The target was the head-to-tail stopper from Actinomycetes.

Target sequence: MIFGDTVTLVRPRVTQDRYGSDVLDYGAGARTVVPGVCVQPRSSTEATTDARDMVTTGWRIYTPAGMDLDVTPTDRIEWAGRTCEVIGEIARWPHPIRPGAVHHCEVDVQKVSG

Starting minibinder sequence: SDKRVEKAIKEVEQENPKLFDRLEKTKSEDELEEIMEEIYEKLHPKFKQKNLTDKKSIKGFAEYFRKLLDKWDKRNGKEPISERKNQ

Folding the sequences together gives this model.
Amino acid sequence: MIFGDTVTLVRPRVTQDRYGSDVLDYGAGARTVVPGVCVQPRSSTEATTDARDMVTTGWRIYTPAGMDLDVTPTDRIEWAGRTCEVIGEIARWPHPIRPGAVHHCEVDVQKVSG
Amino acid sequence: SDKRVEKAIKEVEQENPKLFDRLEKTKSEDELEEIMEEIYEKLHPKFKQKNLTDKKSIKGFAEYFRKLLDKWDKRNGKEPISERKNQ
Repeated sequence: MIFGDTVTLVRPRVTQDRYGSDVLDYGAGARTVVPGVCVQPRSSTEATTDARDMVTTGWRIYTPAGMDLDVTPTDRIEWAGRTCEVIGEIARWPHPIRPGAVHHCEVDVQKVSG
Repeated sequence: SDKRVEKAIKEVEQENPKLFDRLEKTKSEDELEEIMEEIYEKLHPKFKQKNLTDKKSIKGFAEYFRKLLDKWDKRNGKEPISERKNQ
């Protein structure tokens, strides 16, 4: 696995509507450039489909050993001209020796709809 | 513990008998760390292969390593890591 990719984390600015509900503003959000990750397709298409009709819209981001990724479920990720949203749980794999430490992080993302 | 987590762990133990024999016999902290990293390199791909990547499964993964360290500490007359306050 080669960690030569760079992603940008977009942490939305949180405001409140008139009813007290959170409103997320990604245009006003904090942007953090994270080099040294590996981005791979999530959807394996090697099996039975015609390659000319394949569209990959989901990816998995891996950090190297010793790196956590300061990502939350409501962050967006920009990579290779794409805006992606985090899907599912963020997998923070524990260090085998240091209690409470993270070995590495795995984050599933998909292209934002619409 | 989830039964699928337990099964994945047992498969790795059965597939790597020499590695776990080294773990049982070692008295060296340096060798212990090497063995634990080797176990990690076997167990992490097994969990991924079985889609054991949710928070509960990852917690079971962490608890397993904690148990291995605690057992080693007890065999070697040290305070178990699970009883230490500063994590």

Every structure and effect described here rests on a computed prediction of the interface, not on measurement.

## Variant 1: Y40D

Y40D sharply lowered the binder's predicted affinity. In the starting design, Y40 on helix 3 lay against target P96 and H103 and hydrogen-bonded to H103. With aspartate there, the binder could not be placed reliably on the target. A short, charged side chain was probably a poor replacement for a ring that covered two target rings.

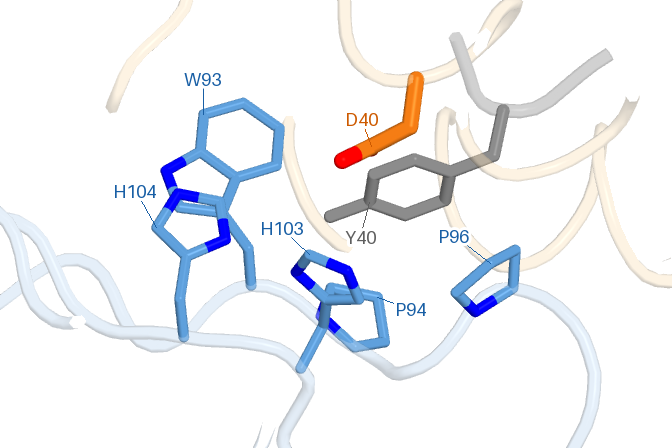
Y40D, with the old side chain in gray, the new one in orange, and target W93, P94, P96, H103 and H104 in blue. In every panel, a dashed line is a polar contact in that particular model; some don't hold up in repeat predictions, and the text doesn't count them.

## Variant 2: K48W

In silico, the affinity of the K48W variant fell far below that of the working design, still the starting sequence. K48, on helix 3, had formed a salt bridge with target E106 and a hydrogen bond to target Y62, despite lying near the target's positively charged R60. No dependable complex emerged with tryptophan, so lost charge and added bulk remained only plausible explanations.

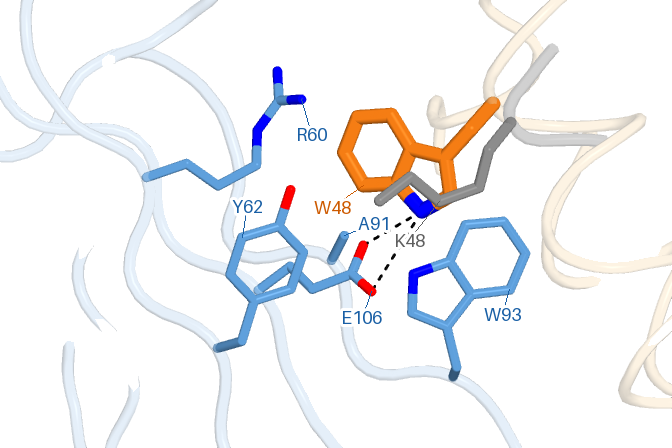
K48W beside target R60, Y62, A91, W93 and E106.

## Variant 3: Y40H

Carrying Y40H, the binder was predicted to be about as strong as the working design, which was retained. Histidine still rested on target P96 and H103, and it hydrogen-bonded to the target's P94 backbone instead of H103. Binder E37 picked up a hydrogen bond to H103, while binder K48 lost its bond to target Y62. A smaller ring could apparently do much of tyrosine's job.

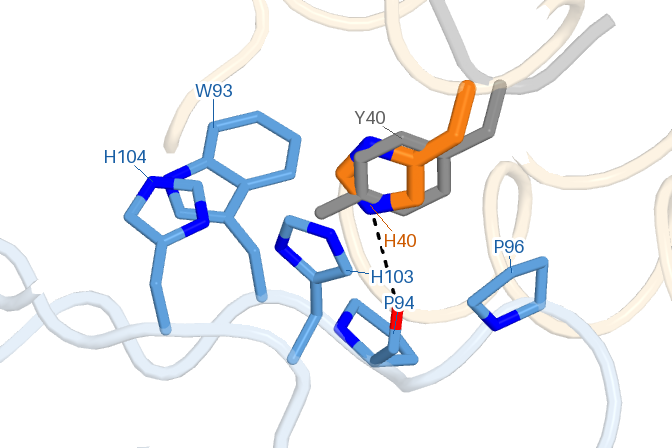
Y40H among target W93, P94, P96, H103 and H104.

## Variant 4: K48Y

Once K48Y was made, the binder was expected to bind far worse. No trustworthy binding arrangement was found, so the new contacts could not be read. Tyrosine can donate a hydrogen bond, but like tryptophan it is bulky and cannot replace lysine's salt bridge to target E106.

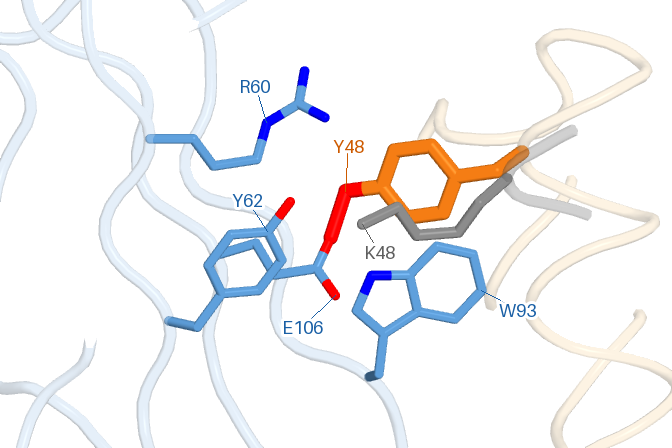
K48Y beside target R60, Y62, W93 and E106.

## Variant 5: L52Y

Given L52Y, the binder was predicted to bind less well. Both leucine and tyrosine at this loop position only grazed target W93, so the contacts did not explain the decline.

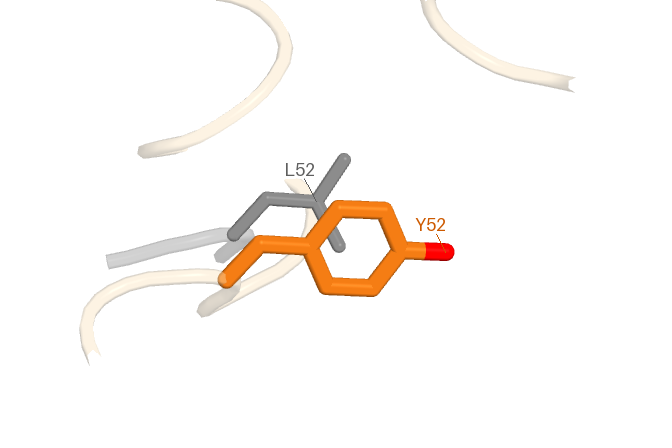
L52Y, with no target residue near enough to draw.

## Variant 6: R66I

With R66I, the modelled binder held the target more firmly. Arginine at this helix 4 position had made no lasting contact with the target, whereas isoleucine settled against target P99. A proline ring offers a nonpolar surface, which likely suited a branched hydrocarbon better than a flexible, charged side chain. R66I was carried forward into the working design.

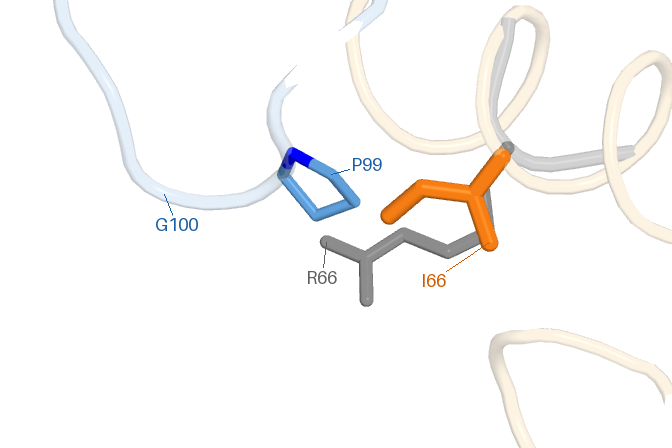
R66I beside target P99 and G100.

## Variant 7: L52Q

L52Q greatly reduced predicted affinity relative to the new working design. The loop residue lost its faint contact with target W93. Binder K48 also stopped packing against target E106, lost its hydrogen bond to target Y62 and no longer lay near target R60, while binder L69 gained contact with target P99. Since tyrosine had also hurt here, leucine's shape and nonpolar character may have helped position the loop and the neighboring end of helix 3.

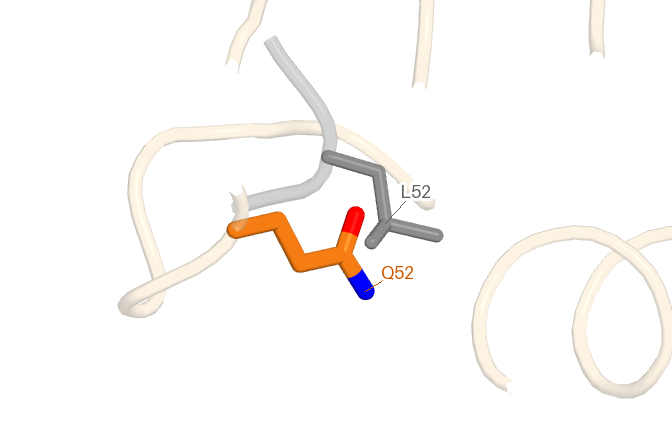
L52Q, with no target residue within drawing range.

## Variant 8: F47V

The computed affinity of the F47V variant declined steeply from that of the working design. Valine on helix 3 still touched target W93, as phenylalanine had. However, binder K48 now leaned on W93 and lost its hydrogen bond to target Y62, and the backbone hydrogen bond between binder K55 and target E89 disappeared. The smaller side chain probably left space around W93, letting the interface shift.

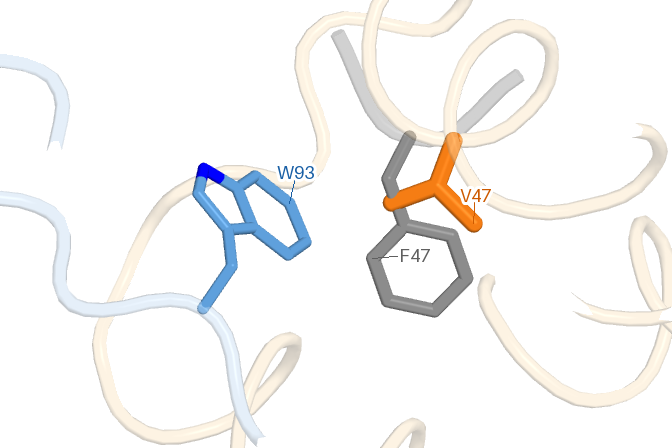
F47V next to target W93.

## Variant 9: K48T

Carrying K48T, the design was predicted to be a weaker binder than the working design. Threonine hydrogen-bonded to target E106 and made a backbone hydrogen bond with target R60, but the salt bridge, the packing against E106 and the bond to target Y62 were gone. All three uncharged replacements had now fared worse, suggesting that lysine's charge and reach mattered.

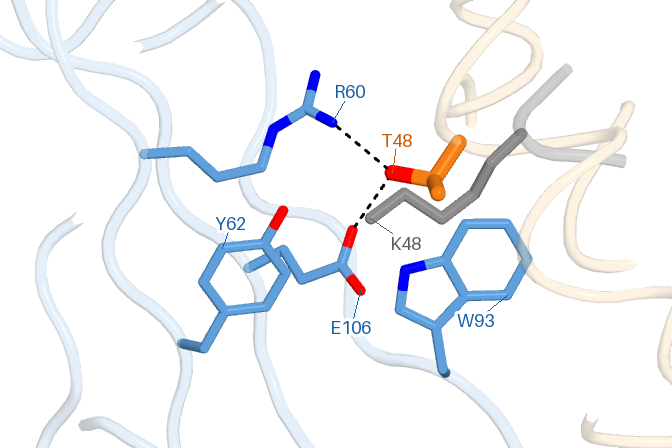
K48T beside target R60, Y62, W93 and E106.

## Variant 10: P17K

After P17K, the binder was expected to bind about equally well. Neither proline nor lysine at this helix 2 position made steady contact with the target, and the substitution was not kept.

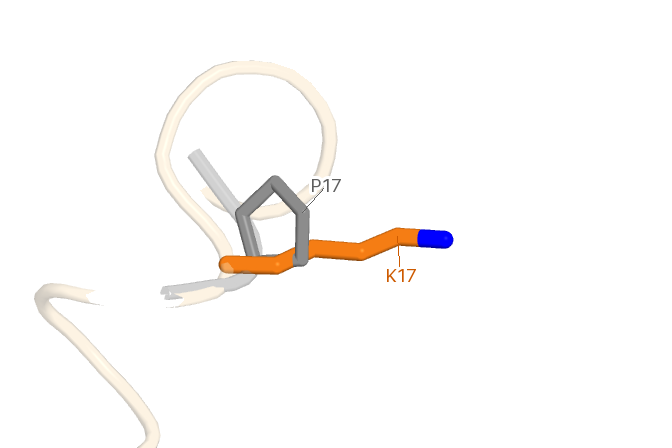
P17K, with no target residue close enough to show.

## Variant 11: L69F

Given L69F, the binder was predicted to bind the target worse. L69 on helix 4 had nestled against target I97, but phenylalanine only brushed it. The flat, rigid ring may have fitted less well than a branched side chain, since a larger hydrophobic residue does not necessarily pack more closely.

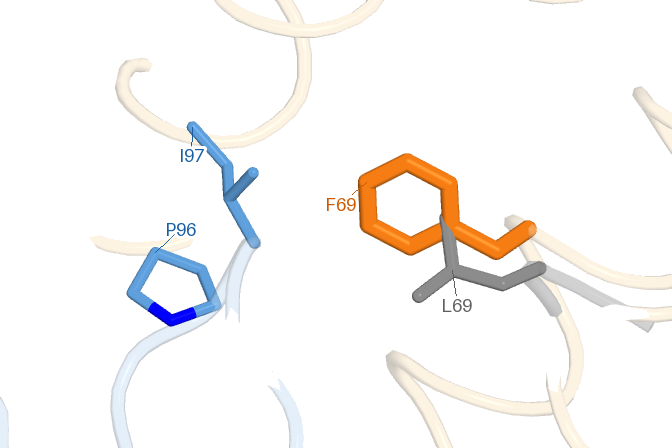
L69F near target P96 and I97.

## Variant 12: Y40F

With Y40F, the binder's predicted hold on the target tightened. In the working design, tyrosine had packed against target P96 and H103 and hydrogen-bonded to H103 and H104. Phenylalanine gave up those bonds and packed against target W93, P96, H103 and H104. Elsewhere, binder K48 lost its bond to target Y62, and binder K55 stopped packing against target E89.

This cluster of rings seemed to reward nonpolar contact more than a hydroxyl, which must shed water to be buried. Y40F joined R66I in the working design.

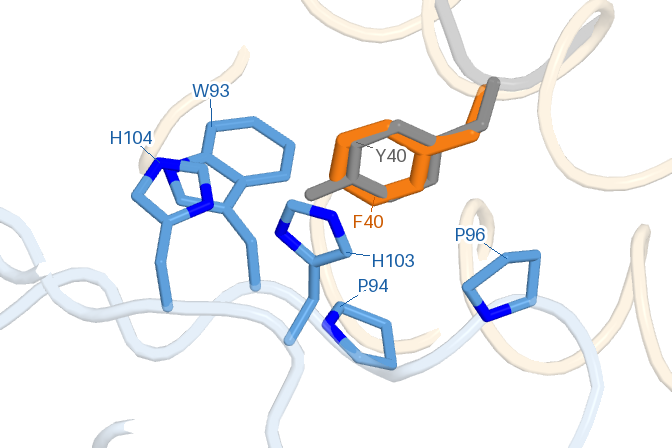
Y40F among target W93, P94, P96, H103 and H104.

## Variant 13: D54N

D54N left predicted affinity essentially unchanged and was not adopted. Aspartate and asparagine in this binder loop both just skimmed target E89. Removing a negative charge near a glutamate can relieve repulsion, but this contact was probably too marginal to matter.

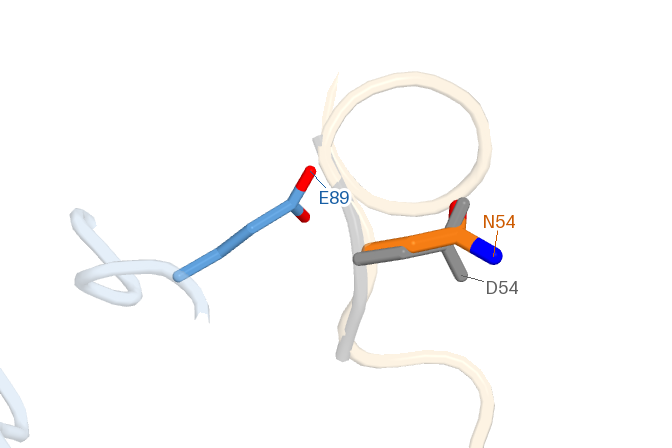
D54N near target E89.

## Variant 14: F40H

In silico, the F40H variant's affinity dropped below that of the working design. Histidine kept contact with target P96 and H103 and hydrogen-bonded to the P94 backbone, but lost the packing against W93 and H104. Binder K55 regained its packing against target E89. Histidine had earlier matched tyrosine, so falling short of phenylalanine fitted a preference for a less polar ring.

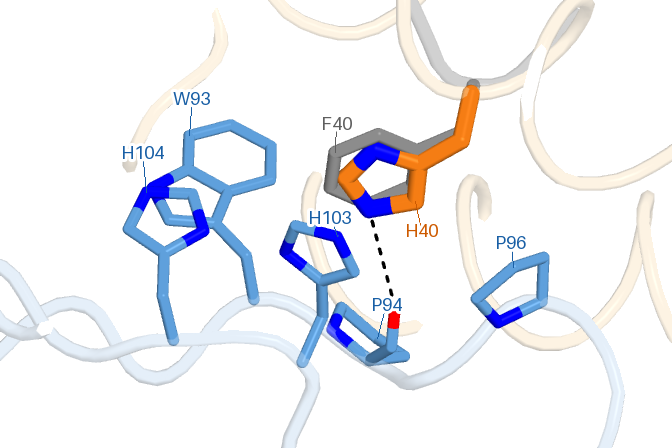
F40H among target W93, P94, P96, H103 and H104.

## Variant 15: K85L

Carrying K85L, the binder was predicted to be much like the working design in strength. Lysine in the binder's terminal loop had no stable target contact, whereas leucine reached target P99, and binder M36 gained contact with target P96. Ordering a flexible tail may have cost as much as the new packing returned. Lysine stayed.

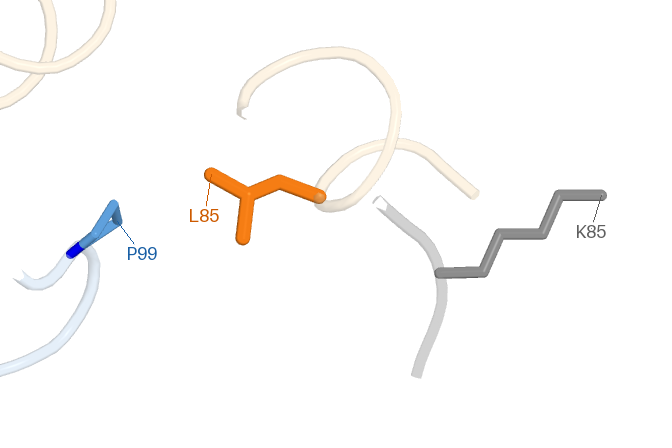
K85L near target P99, with the old binder superimposed on the new pose.

## Variant 16: K71E

With K71E made, binding was expected to remain about as good. This helix 4 position had no persistent target contact with either charge, which likely explained the indifference. The working design was unchanged.

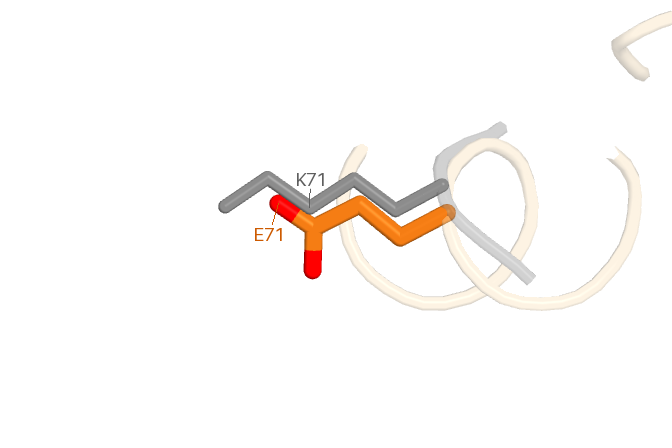
K71E, with no target residue close enough to appear.

## Variant 17: F40W

Given F40W, the binder was predicted to bind about as well as before. Tryptophan lay against target P96, H103 and H104, lost the packing against W93 and hydrogen-bonded to the P94 backbone. Histidine had made that same bond yet fallen short, so tryptophan's broader nonpolar surface may have made the difference. Phenylalanine was retained.

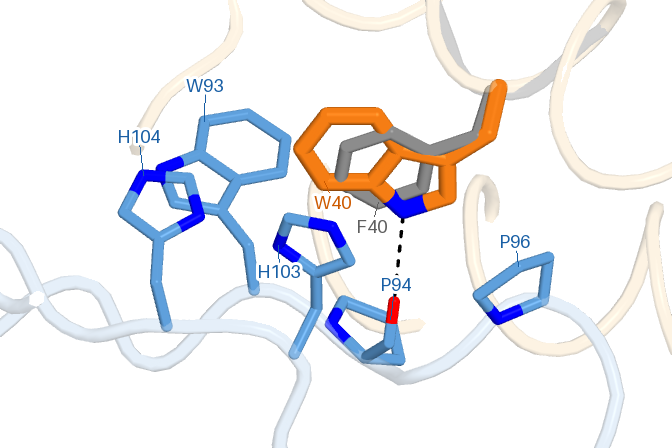
F40W among target W93, P94, P96, H103 and H104.

## Variant 18: A62L

With A62L, the modelled binder held the target about as firmly. Alanine on helix 4 had touched target P94; leucine reached target P99 as well, and binder K48 recovered its hydrogen bond to target Y62. The extra packing perhaps added little because binder I66 already covered P99. The substitution was not carried forward.

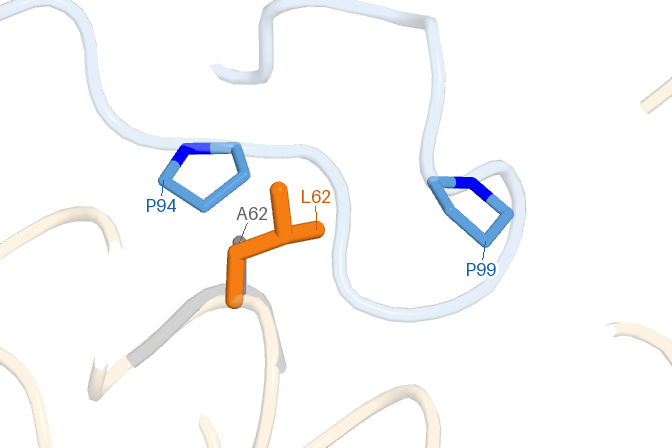
A62L beside target P94 and P99.

## Variant 19: D54H

D54H made no clear difference to predicted affinity, and aspartate stayed. Histidine in the loop made only glancing contact with target E89, as aspartate and asparagine had. Binder M36 gained contact with target P96, again without evident benefit.

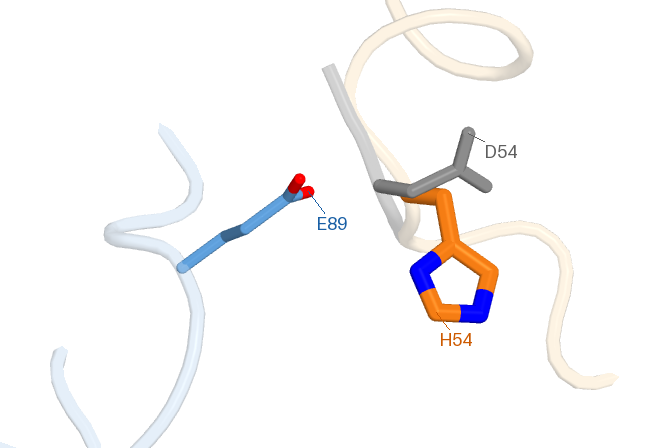
D54H near target E89.

## What the predictions favored

The best design overall carried Y40F+R66I. It was predicted to bind far better than the starting design, and its interface was modelled with confidence.

Final sequence: SDKRVEKAIKEVEQENPKLFDRLEKTKSEDELEEIMEEIFEKLHPKFKQKNLTDKKSIKGFAEYFIKLLDKWDKRNGKEPISERKNQ

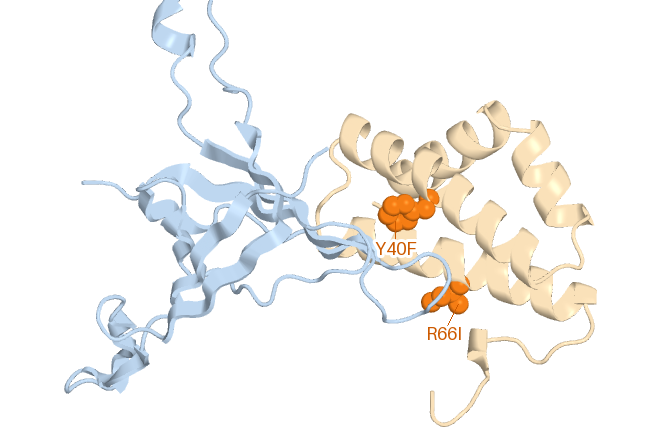
The whole final complex, with the target in pale blue, the binder in pale orange and the side chains of Y40F+R66I as orange spheres.

The predictions favored a largely nonpolar face on binder helices 3 and 4, laid over the target from A91 to P99. Binder F40, H44, F47, T53, I58 and F61 surrounded target W93, while binder I58, F61 and A62 covered target P94. Binder F40 and F65 met target P96; binder E33, M36, E37 and L69 met target I97; and binder I66 and I81 met target P99. Polar links ran from binder H44 and K48 to target E106, and from binder K55 to target E89. Many of these positions were never varied, so their roles rested on modelled contacts alone.

Among the binder positions tested, the predictions favored phenylalanine or tryptophan at 40, phenylalanine over valine at 47, and isoleucine over arginine at 66. They also favored lysine at 48, where it could pair with target E106, and leucine at both 52 and 69. Positions 17, 54, 62, 71 and 85 tolerated the substitutions tried without gaining from them. The changes to avoid were a short acidic side chain or a more polar ring at 40, a small side chain at 47, loss of the positive charge at 48, polar replacements at 52, and a bulky ring at 69.